Biochemist: This site mixes carboxylates, which are costly to strip of water, with hydrophobic side chains that favor burial, and a binder has to accommodate both. The target is invertebrate-type lysozyme 6-like isoform X1 from Macrosteles quadrilineatus.

Target sequence: MKRILVLVCLIYFSKAVYTKEHSQLVSEECLDCLCQLLTKCDLYRGCQNGDCGPFGVTMPFWEDAVGIQDQDGAKRNDPKLISEYEKCATDLICTTKAIQNYMELYKRDCNKDGVIDCLDFAAIHTQGPTGCLNQPFPEKKKNFMENCLEENMSGIYSVKMRELAELETVQQLQGDMSQCQYP

The starting design, a 64-residue helical minibinder: MAAASAAERREMLRFIRRLVDRYKNNGGRNDPRLRRLINRLLFRYYLRFGGDDPEYRALLAAMQ

Computed backbone of the complex, before any changes:
């Protein structure tokens, strides 16, 4: 009885950690559009130019997201901490959690439209939580995010699936037509 | 709910498999548009279903 109860608790705890511990403030659709905006969703990017991974996470960003205090900047010279940052920022699970944690920490209505939504999260990432209040989000980036979110509402991968299936069908028809006299 | 999610997961994984096979069989030609679509779908799969499935991990590795 006790061993069975402990196993059931461990199973529920693992499932709860998987499904309930993840912050969902930033929607799947928004995360998709953020990675497209930031790095063209390059999952294999690694670390370059002062940031890492598909969300372009910097070490200061990561420190805030995981709750590390680094008042004198000395922790940014610690090889162990640098390695932890780079591993997390390039790992899909860890970097996604870091985005959620950062946005939960700094969520705000940057564009003053009365809601906190994906446009605000894009502004917070690109301009910082203070900068997003003080400067307008660049129009090109705003339009990109709006178009990407609209594509997501209309089922973006379903549209791409249909386009690819149609292309495959056209290639078959073109092969058949090249064997037939036209007209 | 779990049954519907499992069916959706398998269908999406099957579609990603088809695109990866097309990408690798494209006569050695690098197709950056197809690669970008595959990367986006691999990320969408992850966001929805996680990354624990061995076939998913193999597809992710195949695109490195």
């Amino acid at each position: 009885m006790k061993r069975i109860l402990v196993l059931v608790c461990l199973i529920y705890f693992s499932k709860a950690v998987y499904t309930k511990e993840h912050s969902q403030l930033v929607s799947e659709e928004c995360l998709d559009c953020l990675c497209q905006l930031l790095t063209k969703c390059d999952l294999y990017r690694g670390c370059q130019n002062g940031d890492c991974g598909p969300f372009g996470v910097t070490m200061p960003f990561w420190e805030d997201a995981v709750g590390i205090q680094d008042q004198d900047g000395a922790k940014r010279n610690d090889p162990k901490l640098i390695s932890e940052y780079e591993k997390c920022a390039t790992d899909l699970i860890c970097t996604t959690k870091a985005i959620q944690n950062y946005m939960e920490l700094y969520k705000r209505d940057c564009n003053k439209d009365g809601v906190i939504d994906c446009l605000d999260f894009a502004a917070i990432h690109t301009q910082g939580p203070t900068g997003c209040l003080n400067q307008p989000f660049p129009e090109k980036k705003k339009n990109f995010m709006e178009n990407c979110l609209e594509e997501n509402m209309s089922g973006i991968y379903s549209v791409k699936m249909r386009e690819l299936a149609e292309l495959e069908t056209v290639q078959q028809l073109q092969g058949d037509m090249s064997q037939c006299q036209y007209p | 709910m779990a049954a519907a999610s499992a069916a959706e997961r398998r269908e999406m994984l099957r579609f990603i498999r088809r695109l990866v096979d097309r990408y690798k069989n494209n006569g050695g030609r690098n197709d950056p548009r197809l690669r970008r679509l595959i990367n986006r779908l691999l990320f969408r799969y992850y966001l929805r279903f996680g990354g624990d499935d061995p076939e998913y991990r193999a597809l992710l590795a195949a695109m490195q």

Structural biologist: All the structures and effects we discuss are computed, not measured.

Biochemist: Binder Arg44, in helix 2, forms a salt bridge with target Asp32 and a hydrogen bond to target Asn152. Does R44S make a better or a worse binder?

Structural biologist: A far worse one, by prediction, with no reliable bound pose. Serine is short and neutral, so it probably cannot replace either interaction.

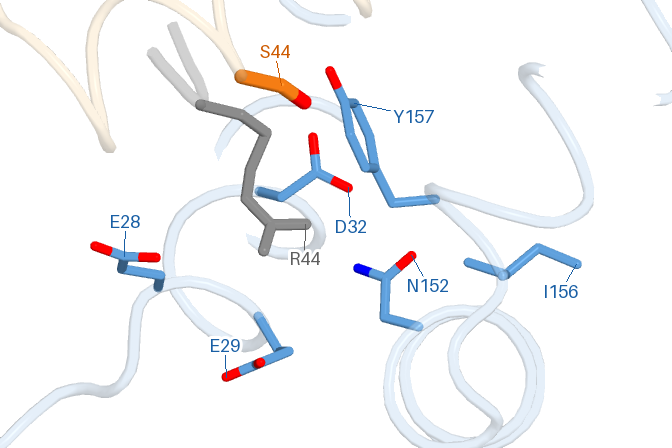
R44S near target Asp32 and Asn152, with the old side chain gray, the new one orange and target residues blue. The close-ups each come from a single predicted structure, whose polar contacts are dashed; the text goes by what most predictions agree on, which may be fewer bonds.

Biochemist: Binder Phe43, also in helix 2, rests against target Cys35, Cys41, Leu43, Phe55 and Leu92. Does the binder attach better after F43L?

Structural biologist: Yes, it is predicted to, and this becomes the best design so far. The leucine keeps target Cys35, Phe55 and Leu92, while binder Asn39, Arg40 and Leu42 pick up contacts with the target's Cys41 and Leu43. Binder Arg40 loses its salt bridge to target Glu151. The smaller side chain may let the helix settle more comfortably.

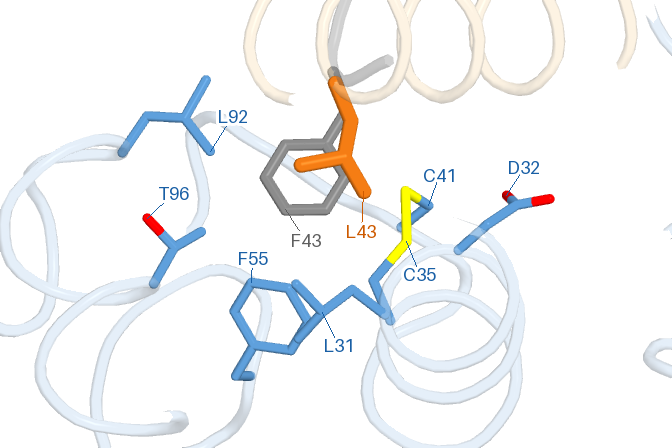
F43L among target Cys35, Cys41, Phe55 and Leu92.

Biochemist: In that design, helix 1 lays Phe15 against target Met161, Leu164 and Ala165. Is F15L a gain-of-affinity mutation?

Structural biologist: No, predicted affinity is about unchanged, so Phe15 stays. The binder shifts, and leucine meets target Met161, Arg162 and Ala165. This patch apparently accepts a nonpolar side chain without needing a ring.

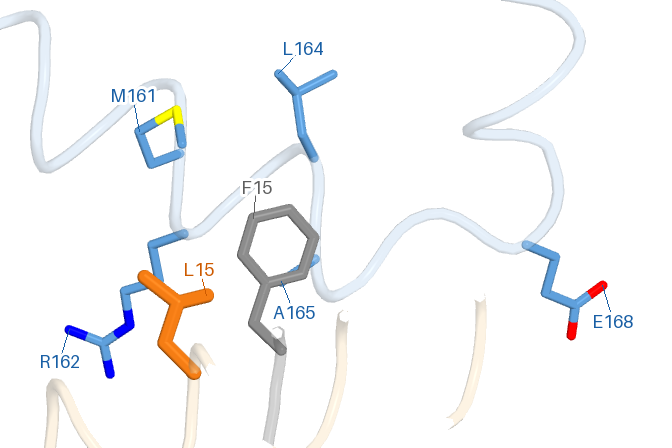
F15L beside target Met161, Arg162, Leu164 and Ala165.

Biochemist: Binder Arg44 now pairs with target Glu28 as well as Asp32. Binder Tyr46 touches target Leu92, Ile93 and Thr96, and Met63, in helix 3, touches target Tyr44. Is R44L with Y46L and M63I an improvement?

Structural biologist: No, a predicted regression. Binder Leu44 touches only target Glu28, with no salt bridges or hydrogen bond. Binder Leu46 loses target Thr96, while Ile63 keeps target Tyr44. Losing the arginine is a likely cause, given R44S, but the mutations are not separated.

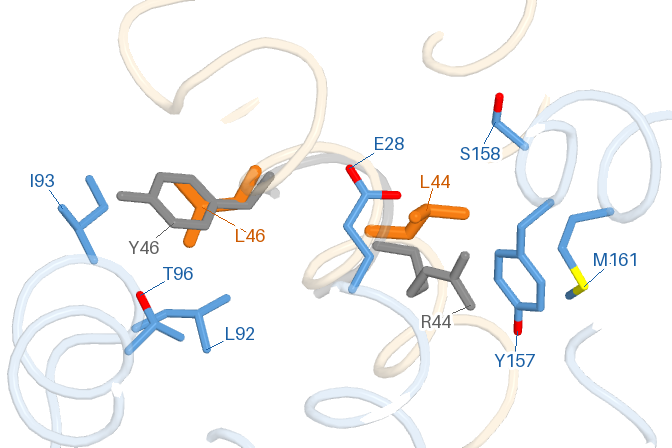
R44L and Y46L near target Glu28, Leu92, Ile93 and Thr96.

Biochemist: Binder Arg40, in helix 2, pairs with target Asp32 and lies against target Gln36 and Cys41. Near the binder's C-terminus, the Leu60 backbone hydrogen-bonds to target Tyr44, which Gln64 also touches. Do R40S, L60Y and Q64L make a better binder?

Structural biologist: No, the model gives a worse one. Binder Ser40 offers target Asp32 only a hydrogen bond. Binder Tyr60 adds contacts with the target's Leu43 and Tyr44, and Leu64 stays on that tyrosine. The lost salt bridge may outweigh the added packing.

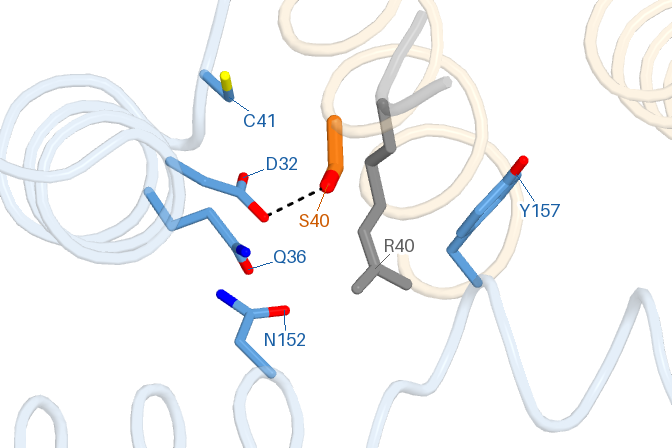
R40S near target Asp32, Gln36 and Cys41.

Biochemist: Binder Tyr56, in helix 3, only grazes target Leu92. Does Y56K strengthen or weaken the complex?

Structural biologist: It is predicted to weaken it. Lysine finds no lasting target contact, and the pose moves. The contacts do not explain the loss; perhaps tyrosine supports the binder's own fold.

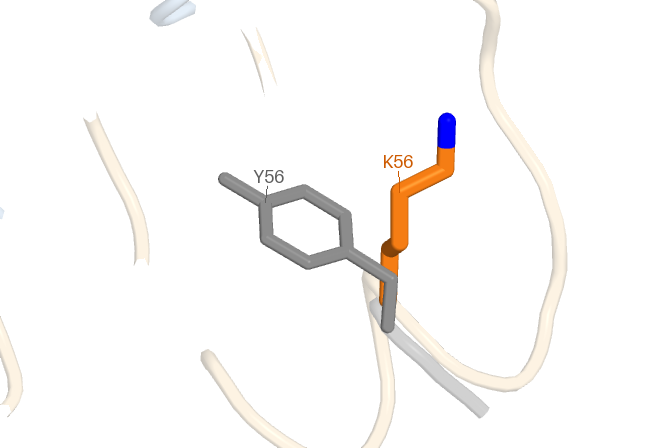
Y56K, with the old binder laid onto the new pose and no target residue close enough to draw.

Biochemist: Binder Asn39, in helix 2, hydrogen-bonds to the backbone of target Cys41 and touches target Leu43. Is N39D better or worse?

Structural biologist: Worse, in the prediction. Aspartate bonds to the backbone of target Leu43 instead and touches target Tyr44, but it sits close to target Asp42. Repulsion between the carboxylates is a plausible cost, as is losing the amide's hydrogen-bond donor.

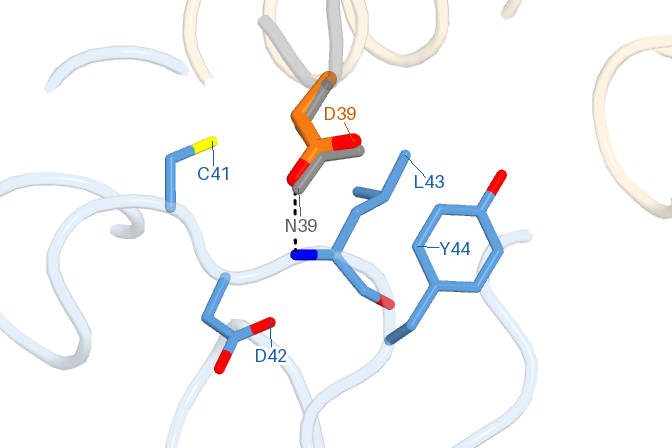
N39D beside target Cys41, Asp42, Leu43 and Tyr44.

Biochemist: In helix 1, Glu11 pairs with target Arg162, Phe15 covers the patch around target Met161, and Arg18 brushes target Glu168. Does the binder attach better with E11D, F15I and R18N?

Structural biologist: No, it is expected to attach about as before, so none is kept. Binder Asp11 loses the salt bridge, Ile15 touches target Met161 and Ala165, and Asn18 skims that alanine. This helix seems tolerant, though gains and losses could cancel.

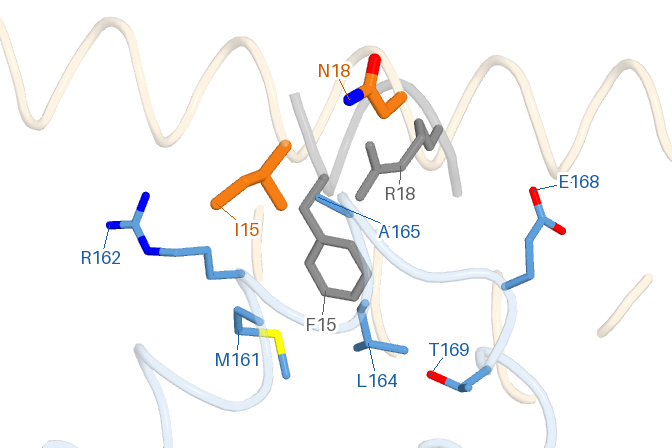
F15I and R18N near target Met161, Ala165 and Glu168.

Biochemist: Take binder Glu11 alone, with its salt bridge to target Arg162. Does E11W gain affinity?

Structural biologist: No, computed affinity is much the same, and Glu11 stays. In a shifted pose, tryptophan lies against target Tyr157, Lys160, Met161 and Leu164. That packing may simply compensate for the ion pair, or neither may matter much.

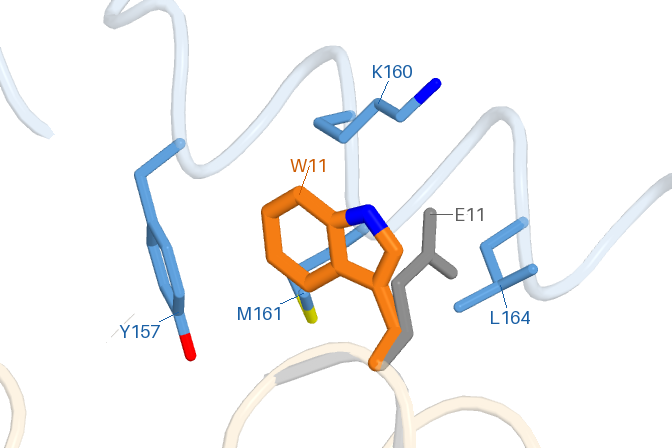
E11W near target Tyr157, Lys160, Met161 and Leu164, with the old binder laid onto the new pose.

Biochemist: Binder Asn39 bonds to target Cys41, Arg40 pairs with target Asp32, and Asp52, in a binder loop, has no regular partner. Do N39E, R40H and D52W improve binding?

Structural biologist: No, they are a predicted step back. Binder Glu39 sits near target Asp42, His40 has a hydrogen bond to target Asp32 in place of the salt bridge, and Trp52 only grazes target Val17 and Tyr18. The first two both make the binder less positive beside target acids, which probably hurts.

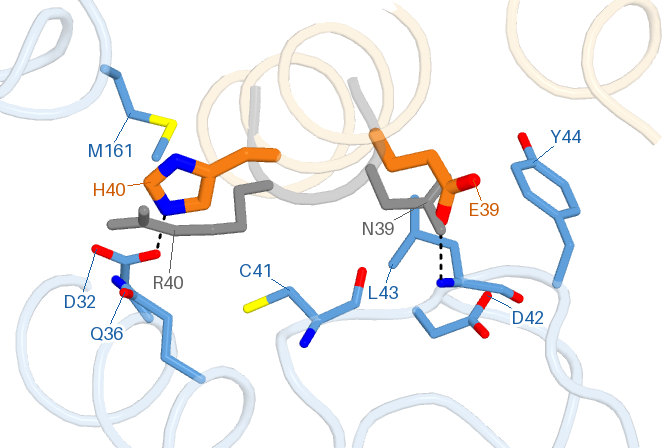
R40H and N39E near target Asp32, Cys41, Asp42 and Leu43.

Biochemist: Binder Arg22, in helix 1, currently has no stable target contact. In helix 2, Arg40 holds target Asp32, and Leu47 rests on target Glu28 and Leu31. Do R22V, R40Y and L47H make a better binder?

Structural biologist: No, a far worse one is predicted, with no dependable pose to inspect. Tyrosine cannot supply arginine's charge, and histidine makes a nonpolar contact more polar. Either could contribute, and the valine is not cleared.

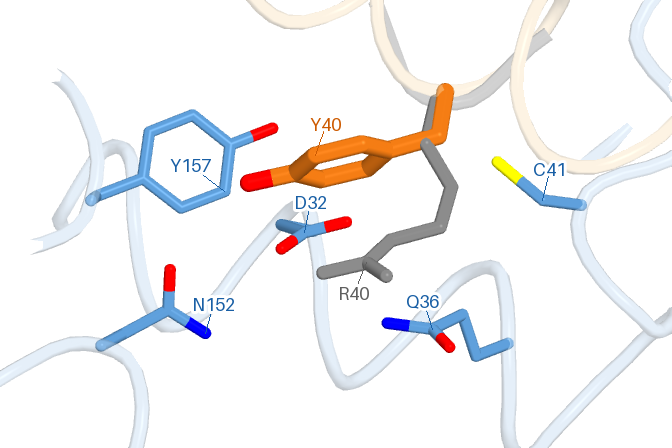
R40Y near target Asp32, Gln36 and Cys41, with the variant laid onto the earlier design's pose.

Biochemist: Binder Glu11, Asn39 and Arg40 engage target Arg162, Cys41 and Asp32, respectively. Do E11D, N39Q and R40W strengthen or weaken the complex?

Structural biologist: They weaken it greatly in the model, which finds no convincing pose. E11D was tolerated in another combination, so suspicion falls on the longer amide at 39 and the bulky, uncharged ring at 40.

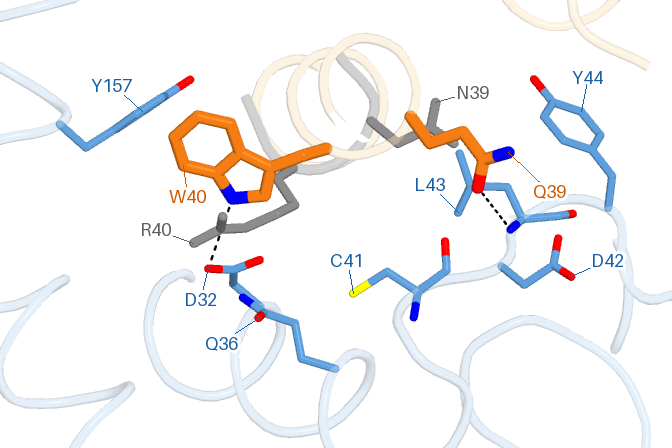
R40W and N39Q near target Asp32, Gln36, Cys41 and Asp42.

Biochemist: Now change only binder Arg40, which spans target Gln36 and Cys41 and pairs with target Asp32. Is R40M better or worse?

Structural biologist: Far worse, as predicted here. Methionine touches target Gln36 and Met161 but forms no salt bridge, and binder Arg44 loses packing against target Glu28 and Asp32. Since methionine is also long and flexible, this single mutation suggests that the charged guanidinium is what matters.

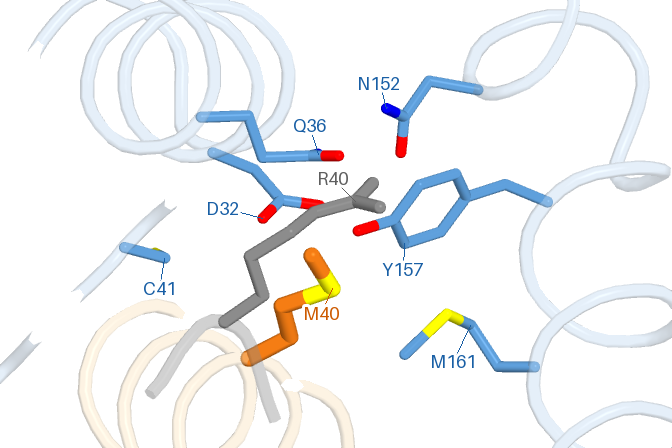
R40M near target Asp32, Gln36 and Met161.

Biochemist: Besides Arg40 on target Asp32, the binder has Arg48, in helix 2, brushing target Glu28, and Gln64 on target Tyr44. Does it attach better after R40I, R48F and Q64L?

Structural biologist: No, predicted attachment is far poorer. Binder Ile40 touches only target Cys41, Phe48 lies against target Glu28 and Glu29, and Leu64 keeps target Tyr44. Binder Arg44 also loses its salt bridge to target Glu28. Nonpolar groups probably leave these acids poorly compensated.

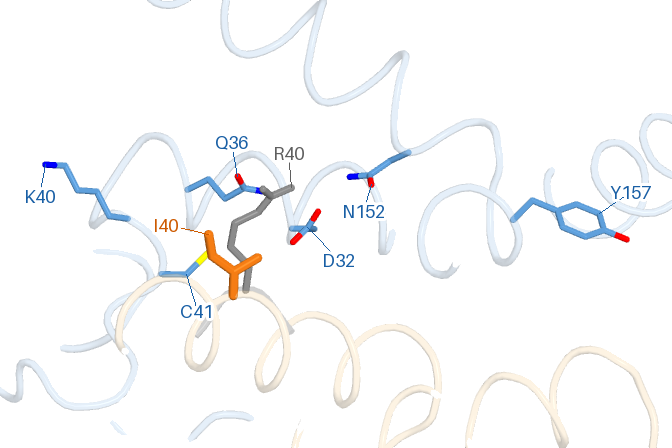
R40I near target Asp32, Gln36 and Cys41.

Biochemist: Binder Leu42, in helix 2, sits against target Leu43. Does L42Q raise affinity?

Structural biologist: No, it reduces predicted affinity. The pose moves, and glutamine hydrogen-bonds to target Tyr44 instead. That bond, which competes with water, apparently does not repay the lost leucine-to-leucine packing.

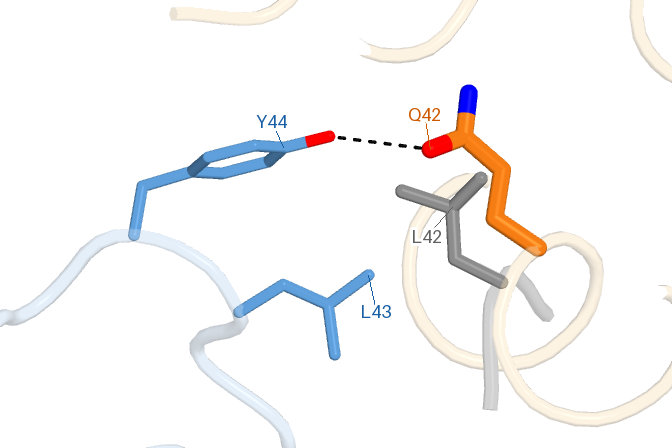
L42Q beside target Leu43 and Tyr44.

Biochemist: Binder Phe15 touches target Met161, Leu164 and Ala165. Binder Leu37, in helix 2, currently has no consistent partner, and the Leu60 backbone bonds to target Tyr44. Is F15I with L37N and L60F an improvement?

Structural biologist: Yes, a predicted improvement, and the new best design so far. Binder Ile15 meets target Met161, Arg162 and Ala165. Binder Asn37 hydrogen-bonds to target Tyr157 and touches target Met161. Binder Phe60 keeps the backbone bond and adds packing on the target's Leu43 and Tyr44. With the shifted pose, binder Arg14 pairs with target Glu166, and Arg18 bonds to the backbone of target Ala165. The gain may be spread across these contacts; no mutation can take the credit alone.

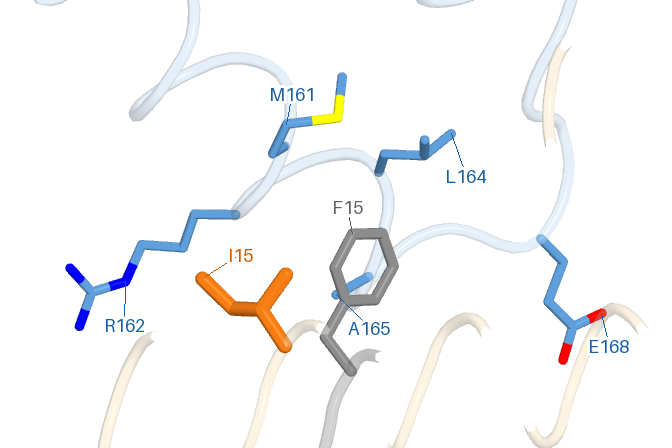
F15I beside target Met161, Arg162, Leu164 and Ala165.

Biochemist: In that design's helix 2, Leu42 touches target Leu43, Arg48 forms a salt bridge with target Glu28, and Phe49 has no persistent target contact. Do L42I, R48S and F49M make a better binder?

Structural biologist: No, a worse one in the prediction. Binder Ile42 keeps its contact and Met49 gains none, but Ser48 only grazes target Glu28, and binder Leu47 loses target Thr96. The missing salt bridge is a plausible cause, though the other mutations could disturb the helix.

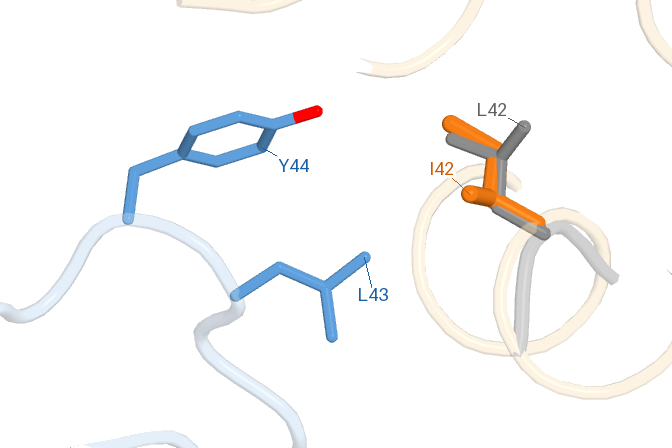
L42I beside target Leu43 and Tyr44.

Biochemist: Which design is best overall?

Structural biologist: The one carrying F43L plus F15I, L37N and L60F. It is predicted to bind far better than the start, and its interface is modelled with confidence.

Final sequence: MAAASAAERREMLRIIRRLVDRYKNNGGRNDPRLRRNINRLLLRYYLRFGGDDPEYRALFAAMQ

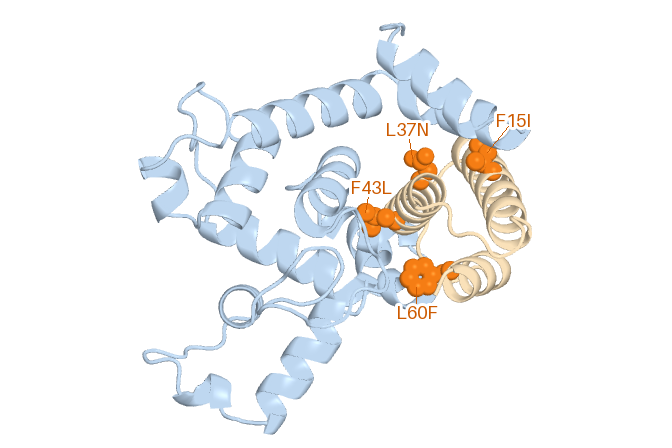
The final complex, with the target pale blue, the binder pale orange and side chains that differ from the start as orange spheres.

Biochemist: What does this target want from a binder?

Structural biologist: The predictions favor a helix 2 that offers both positive charge and nonpolar packing. Binder Arg40 and Arg44 pair with target Asp32 and bond to target Asn152, with Arg40 also reaching target Glu151. Binder Arg48 pairs with target Glu28, though its value is not isolated. Alongside them, leucine is favored over phenylalanine at binder position 43, facing target Cys35, Phe55 and Leu92, and over glutamine at 42. Binder Tyr46 and Leu47 extend that packing, and Asn39 supplies a neutral amide for the target backbone.

At the edges, binder position 15 accepts several nonpolar side chains, and position 11 tolerates change. Binder Asn37 and Phe60 are supported only in combination with Ile15. The predictions argue against replacing binder Arg40 or Arg44, putting an acid at 39 beside target Asp42, or exchanging Tyr56 for lysine, even though that tyrosine makes so little contact.